# Reading the interface of a minibinder against arsenate reductase

The target is an arsenate reductase from Fulvivirga, possibly a single domain of the protein.

Target sequence: MMVKDNEILFIYNPTSIKDREALAYANSLKHYKVKEYDVTKQVPTKRQLAELSEKLGVGIHSLVNHKSETYIEKYQHADLDRDDLLKAIVKSPSIIKTPIAEFKNTAEFVDSTYEFIKKDMKNK

The site spans two stretches of the target, I17 to H31 and Y114 to K124, both mostly helical and mixing hydrophobic with charged side chains. The binder has 63 residues and initially faces the site mainly with its second and third helices.

Starting binder: SKREYYVNQLENIFDALGMSKSDKKEMEEEIKTLDEEELEEYVEAFIKALANIQEVRREEKNQ

Modelled complex:
Amino acid sequence: MMVKDNEILFIYNPTSIKDREALAYANSLKHYKVKEYDVTKQVPTKRQLAELSEKLGVGIHSLVNHKSETYIEKYQHADLDRDDLLKAIVKSPSIIKTPIAEFKNTAEFVDSTYEFIKKDMKNK
Amino acid sequence: SKREYYVNQLENIFDALGMSKSDKKEMEEEIKTLDEEELEEYVEAFIKALANIQEVRREEKNQ
Repeated sequence: MMVKDNEILFIYNPTSIKDREALAYANSLKHYKVKEYDVTKQVPTKRQLAELSEKLGVGIHSLVNHKSETYIEKYQHADLDRDDLLKAIVKSPSIIKTPIAEFKNTAEFVDSTYEFIKKDMKNK
Repeated sequence: SKREYYVNQLENIFDALGMSKSDKKEMEEEIKTLDEEELEEYVEAFIKALANIQEVRREEKNQ
């Protein structure tokens, strides 16, 4: 996905209060423009998912929330290779591990939302 | 002192956010590395974050 130097693409699921709170933290930043990517409204392409996993430094399997209800019900017992897993994510975007903050050259899973404030203060 | 005032404000904000004990401890260590100007900026940012998060929490209760 195309992300500029002063931007964060915030990839999230709005049905999750944790994701909405994390977005609220991101929106409080002074030096970054936050762009929302609601996975329930905009299904990522396989190419976008592959690029995202590369920025994160992980395999495609790490893009999946293995504790999500949909993954457990539909996919946990299937022997999915990489391409099949990409198809599953596109078909069922609720299984994406969210939130993700994507920067121009890097990305990270958002585990600690006040880290955004620390990062913003350092980029004066 | 101004520093003590800002630290107290941040501690109150952390409590209002419902931060876990471990997250507060991590932030308290970060605070030790900050000067007064940096502390003021952190206070400003966290006040904004708290307001935004309180709105999210209020909306969740109304659903």

All structures here are generated by a model, and all binding effects are predicted from them, not measured. Each variant is built on and compared with the baseline, the best design so far. Replacements are always in the binder, and target residues are labelled as such.

## 1. L17A+E30R+I53V

L17 grazes target Y25, E30 lies against target K118, and I53 meets target E21 and Y25. The variant scores far below the baseline and has no reliable pose. Trimming two hydrophobic residues and placing arginine beside lysine could each contribute.

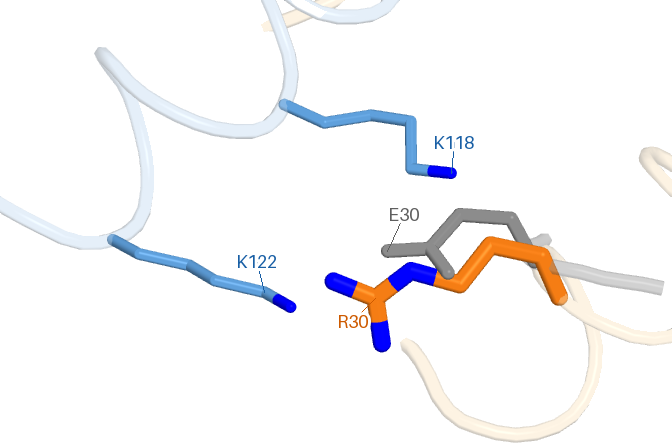
E30R overlaid on the earlier pose near target K118 and K122, with the old side chain gray, the new one orange and target residues blue. The close-ups each come from a single predicted structure, whose polar contacts are dashed; some don't hold up in repeat predictions, and the text doesn't count them.

## 2. E30R+A45V+R57N

E30 touches target K118, A45 touches target I117, and R57 forms a salt bridge with target E21. Predicted binding is worse. R30 lies against target K118 and K122, and V45 adds target S28 and K30, but N57 hardly reaches target E21. The lost bridge and crowded positive charges probably outweigh the extra packing.

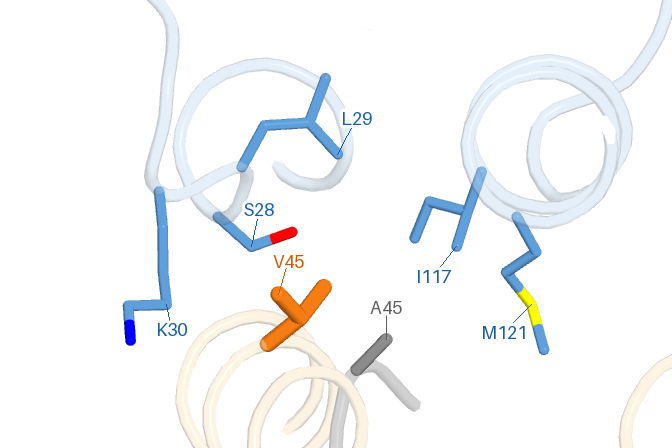
A45V with target S28, K30 and I117.

## 3. M27Q+E30K+V56Y

M27 rests on target Y114, E30 on target K118, and V56 on target R20 and E21. The combination is predicted to be very harmful. The model cannot place the binder with confidence, so charge repulsion and tyrosine's bulk are only possible explanations.

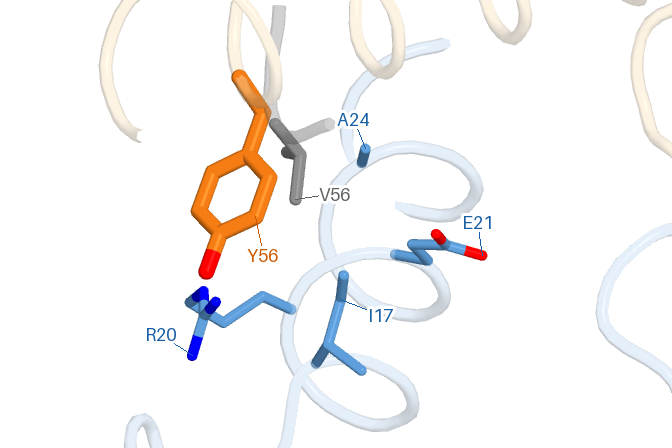
V56Y overlaid on the earlier pose near target R20 and E21.

## 4. N52T

N52 touches target A24 and hydrogen-bonds to its backbone. This variant scores below the baseline. No dependable pose emerges, though a shorter, branched side chain may fit this helical position poorly.

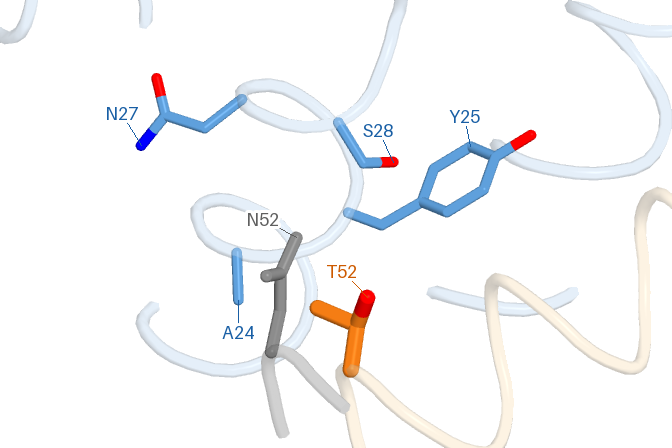
N52T with target A24, Y25 and S28.

## 5. M27I+I31A+L34Y

M27 contacts target Y114, while I31 and L34 have no stable partner on the target. The variant is predicted to bind better and becomes the baseline. I27 keeps target Y114, A31 stays clear, and Y34 reaches target M121; E30 also gains a salt bridge to target K118. An aromatic ring covering methionine plausibly helps, but its share is not isolated.

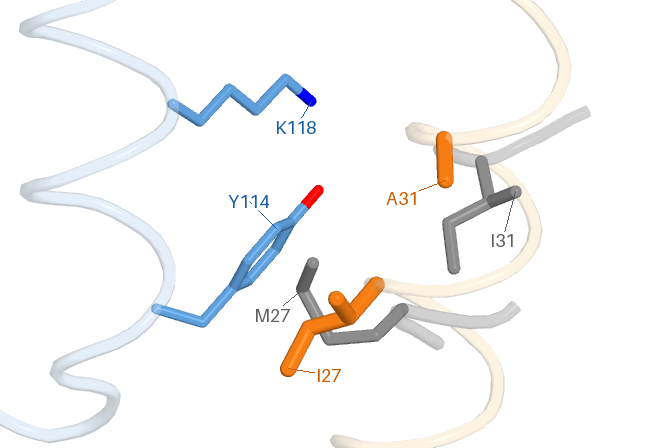
M27I and I31A with target Y114 and K118.

## 6. E30R+E41W+V56I

E30 pairs with target K118, E41 pairs with target K124 and touches target M121, and V56 meets target R20. The result falls far below the baseline in score. There is no trustworthy pose, but removing two acids that face lysines is a likely cost.

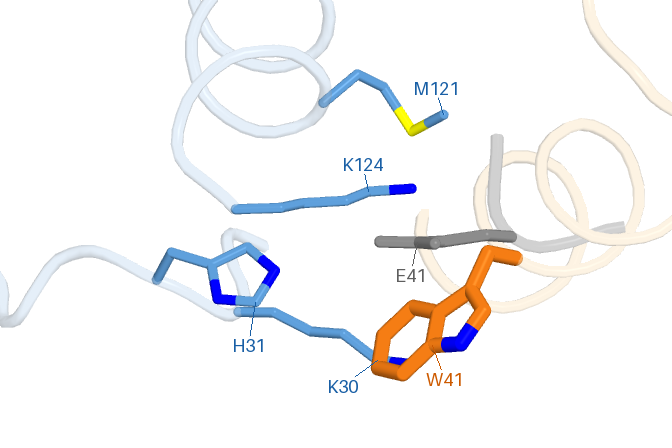
E41W overlaid on the earlier pose near target K30, M121 and K124.

## 7. I27F+Y42F+A49T

I27 sits on target Y114, Y42 on target I117 and M121, and A49 on target Y25. Together the replacements are predicted to be very harmful. Those contacts all survive, while F27 adds target K118 and T49 hydrogen-bonds to target S28. The contacts do not explain the drop.

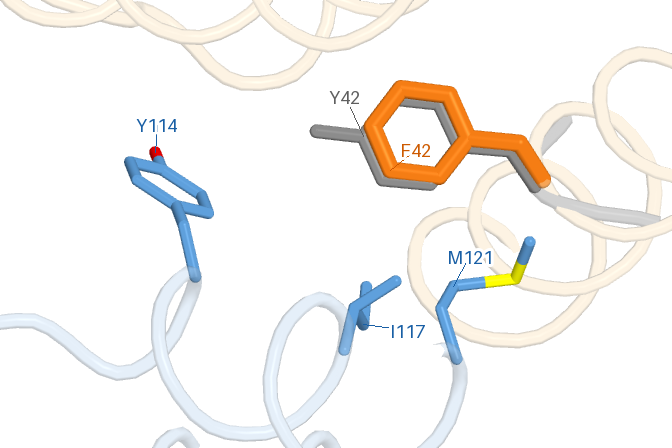
Y42F with target I117 and M121.

## 8. V56I

V56 contacts only target R20. The replacement is predicted to be helpful and is carried forward. I56 spans target I17, R20 and E21, suggesting that its extra carbon improves packing against their nonpolar parts. N52 loses its hydrogen bond to target A24, so that bond appears dispensable. Variant 6 also contained V56I, showing how companions can mask a useful replacement.

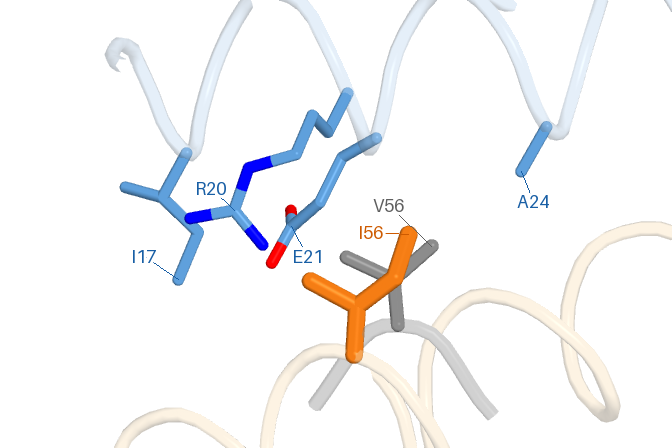
V56I with target I17, R20 and E21.

## 9. E30I+E41D+A45R

E30 has a salt bridge with target K118. E41 has one with target K124, hydrogen-bonds to target H31 and touches target K30 and M121. A45 touches target I117, and its backbone bonds to target S28.

The variant is predicted to bind much worse. In a shifted pose, I30 lies along target K118, M121 and K122, D41 pairs with target K30, and R45 bonds to the backbone of target L29. These contacts apparently cannot replace the original polar network.

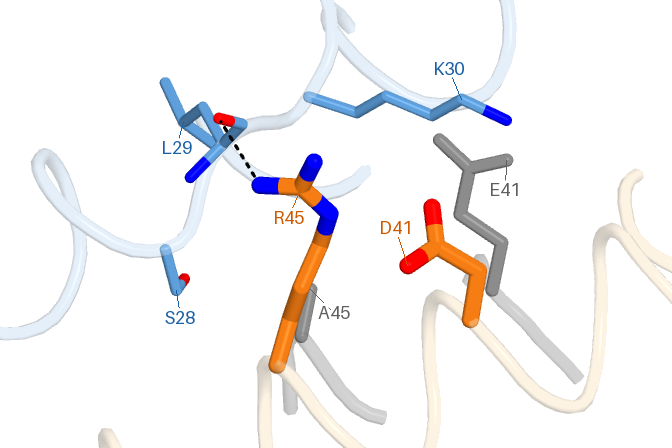
E41D and A45R near target S28, L29 and K30, with the old binder overlaid on the new pose.

## 10. E26M+E38D+I56Q

E26 hydrogen-bonds to target Y114 near the like-charged target E115, E38 touches target M121, and I56 covers target I17, R20 and E21. This set scores far below the baseline. M26 keeps only packing, D38 gains a bridge to target K124, and Q56 retains just target R20. Losing isoleucine's coverage is a likely contributor, consistent with variant 8.

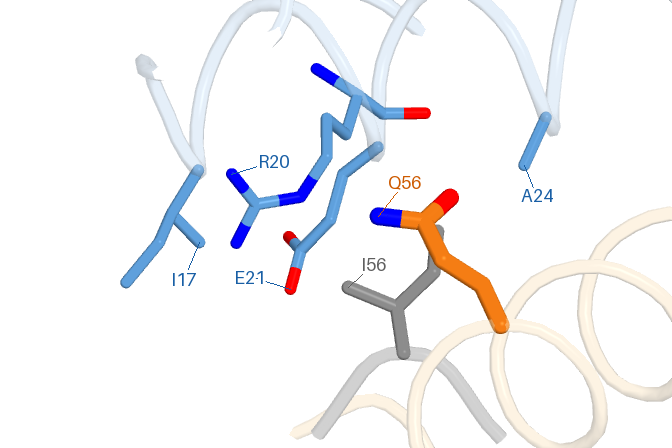
I56Q with target I17, R20 and E21.

## 11. S20P+Y42F+F46M

S20, in a loop, has no lasting target contact. Y42 rests on target I117 and M121, and F46 on target Y25, Y114 and I117. Predicted binding is much better, making this the baseline.

The pose shifts: P20 and M19 now lie against target Y114, and the backbone of L17 bonds to it. F42 keeps both partners, while M46 keeps target Y25 and I117. Proline may stiffen the loop, and flexible methionine may let the helix reseat, but neither is tested alone.

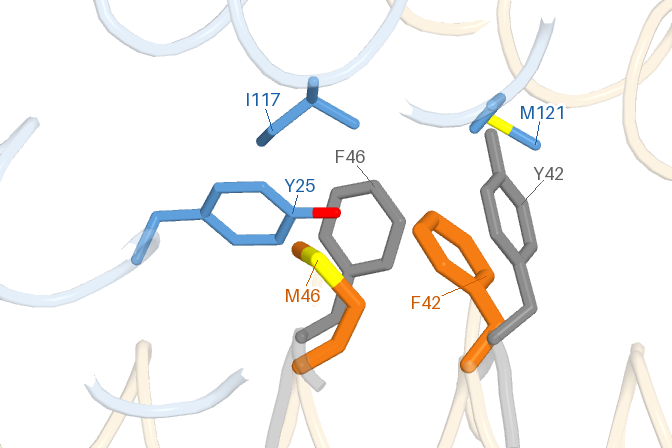
Y42F and F46M near target Y25, I117 and M121, with the old binder overlaid on the new pose.

## 12. D23E+F42M+E44D

D23 touches target Y114 and pairs with target K118, F42 covers target I117 and M121, and E44 pairs with target K30. The variant scores far lower. E23 keeps its salt bridge, but M42 loses target I117 and D44 scarcely reaches target K30. Even when charge or hydrophobicity is preserved, reach and shape seem to matter.

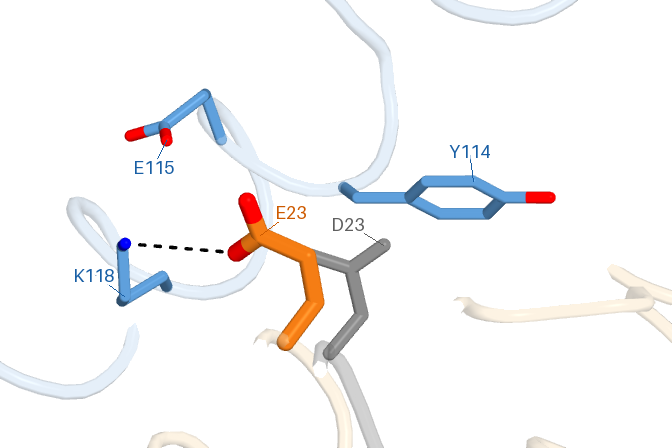
D23E with target Y114, E115 and K118.

## 13. E11I+E41D+A45R

E11 makes no consistent target contact, E41 hydrogen-bonds to target H31, and the backbone of A45 bonds to target S28. These replacements are predicted to be harmful. I11 stays clear, D41 switches to target K30, and R45 bonds to the backbone of target S28. The lost bonds from E41 to target H31 and from L17 to target Y114 may be responsible.

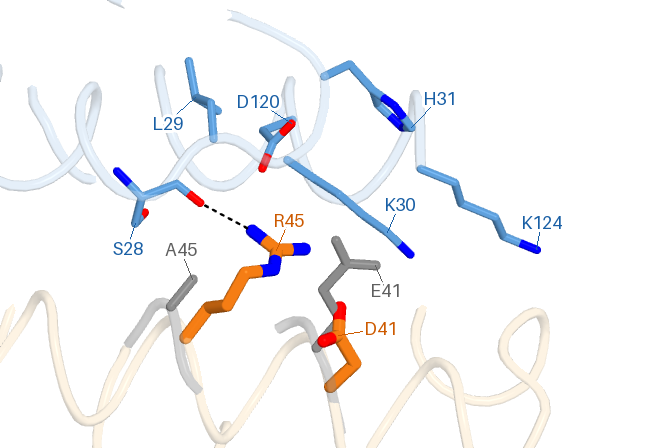
A45R and E41D with target S28, K30 and H31.

## 14. E26D+E41Y+A49S

E26 forms a salt bridge with target K118, E41 bonds to target H31, and A49 lies on target Y25. The model predicts much worse binding. D26 loses contact, Y41 turns to target K30, D120 and M121, and S49 stays on target Y25. Aspartate is probably too short here, and tyrosine's hydrogen bond to target D120 does not rescue the variant.

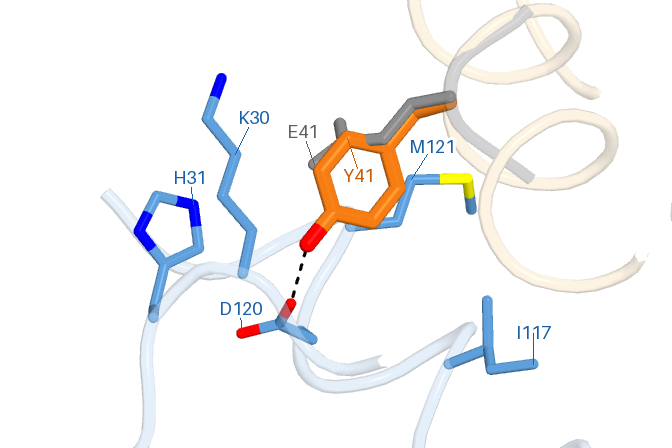
E41Y near target K30, D120 and M121, with the old binder overlaid on the new pose.

## 15. G18S+E41L+A45L

G18 brushes target Y114, E41 engages target H31, and A45 sits against target S28. The score lands far below the baseline's. S18 makes no steady contact, L41 meets target K30, M121 and K124, and L45 meets target K30 and I117. The pose moves and L17, M19 and P20 all leave target Y114, which probably costs more than the leucines add.

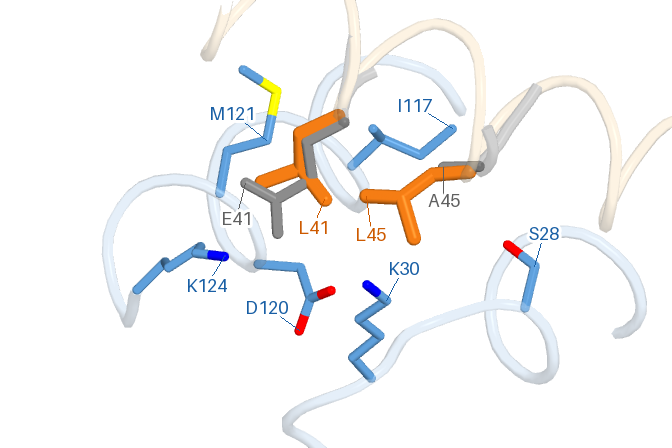
A45L and E41L near target K30, I117 and M121, with the old binder overlaid on the new pose.

## 16. E30I+E41D+A45R

These are the replacements of variant 9 on a different baseline. E30 now touches target M121 and K122, while E41 bonds to target H31 and A45 to target S28. The variant is predicted to bind worse. I30 adds target K118, and D41 and R45 form salt bridges with target K30 and D120 respectively. Losing the bond to target H31 may offset these gains, though the contacts give no clear answer.

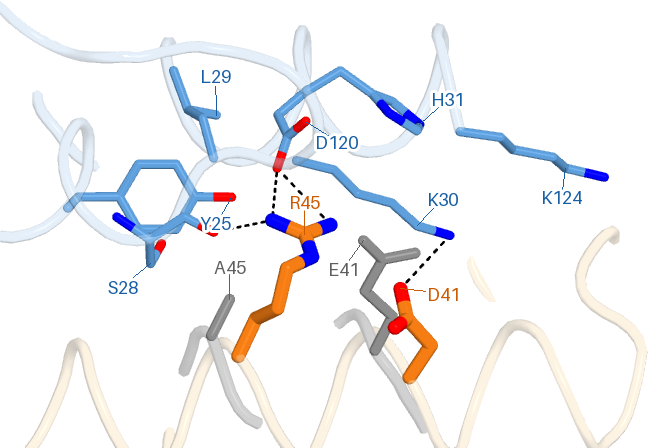
A45R and E41D with target S28, K30 and D120.

## 17. Y34F

Y34 lies against target M121 and K124 and hydrogen-bonds to the backbone of target M121. Removing its hydroxyl is predicted to be very harmful. F34 keeps both packing contacts but cannot make the bond. Because nothing else is replaced, this strongly suggests that the hydroxyl anchors this edge of the interface.

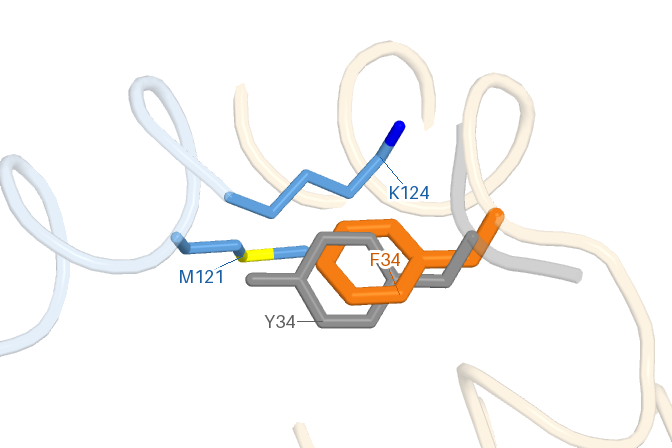
Y34F with target M121 and K124.

## 18. E30R+A31M+A49I

E30 contacts target M121 and K122, A31 skims target M121, and A49 rests on target Y25. The variant scores far below the baseline. R30 bonds to the backbone of target K118, M31 adds little, and I49 adds target S28. Meanwhile, E41 and A45 lose their hydrogen bonds and Y34 leaves target K124, perhaps because the larger side chains push the surfaces apart.

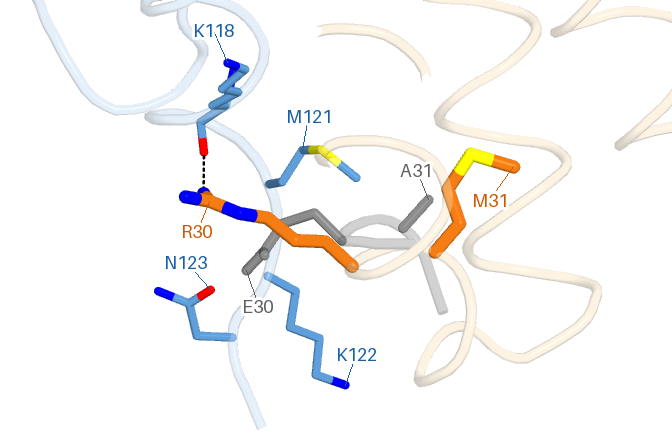
E30R and A31M with target K118, M121 and K122.

## What this target wants from a binder

The best design is variant 11, which carries S20P+M27I+I31A+L34Y+Y42F+F46M+V56I. It scores far above the start, and its interface is modelled with confidence.

Final binder: SKREYYVNQLENIFDALGMPKSDKKEIEEEAKTYDEEELEEFVEAMIKALANIQEIRREEKNQ

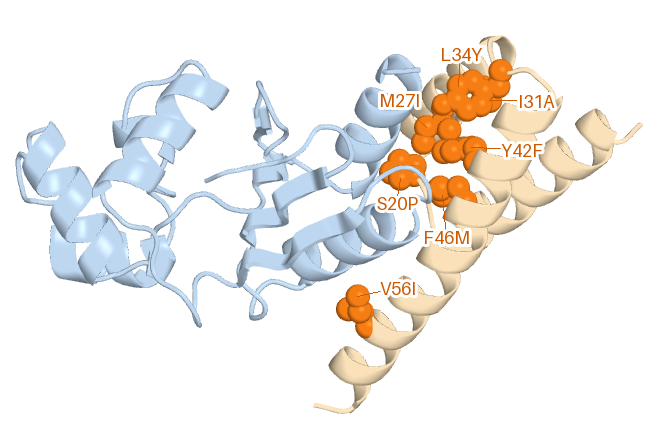
The final complex, with the target pale blue, the binder pale orange and side chains that differ from the start as orange spheres.

The predictions favor a hydrophobic center, with binder I27, F42 and M46 covering target Y25, I117 and M121, and the loop carrying M19 and P20 against target Y114. Single replacements give the firmest advice: tyrosine with its hydroxyl at binder position 34, isoleucine over valine at 56, and asparagine over threonine at 52.

Around that center, they favor polar residues with enough reach. Binder D23 and E26 pair with target K118, E44 with target K30 and R57 with target E21, while E41 bonds to target H31.

They disfavor positive charge at binder position 30, shortening or replacing the glutamates at 26, 41 and 44, and enlarging the alanines at 45 and 49, although all these warnings come from combined replacements. Extra contacts often accompany worse predicted binding, so check which existing interactions each new one displaces.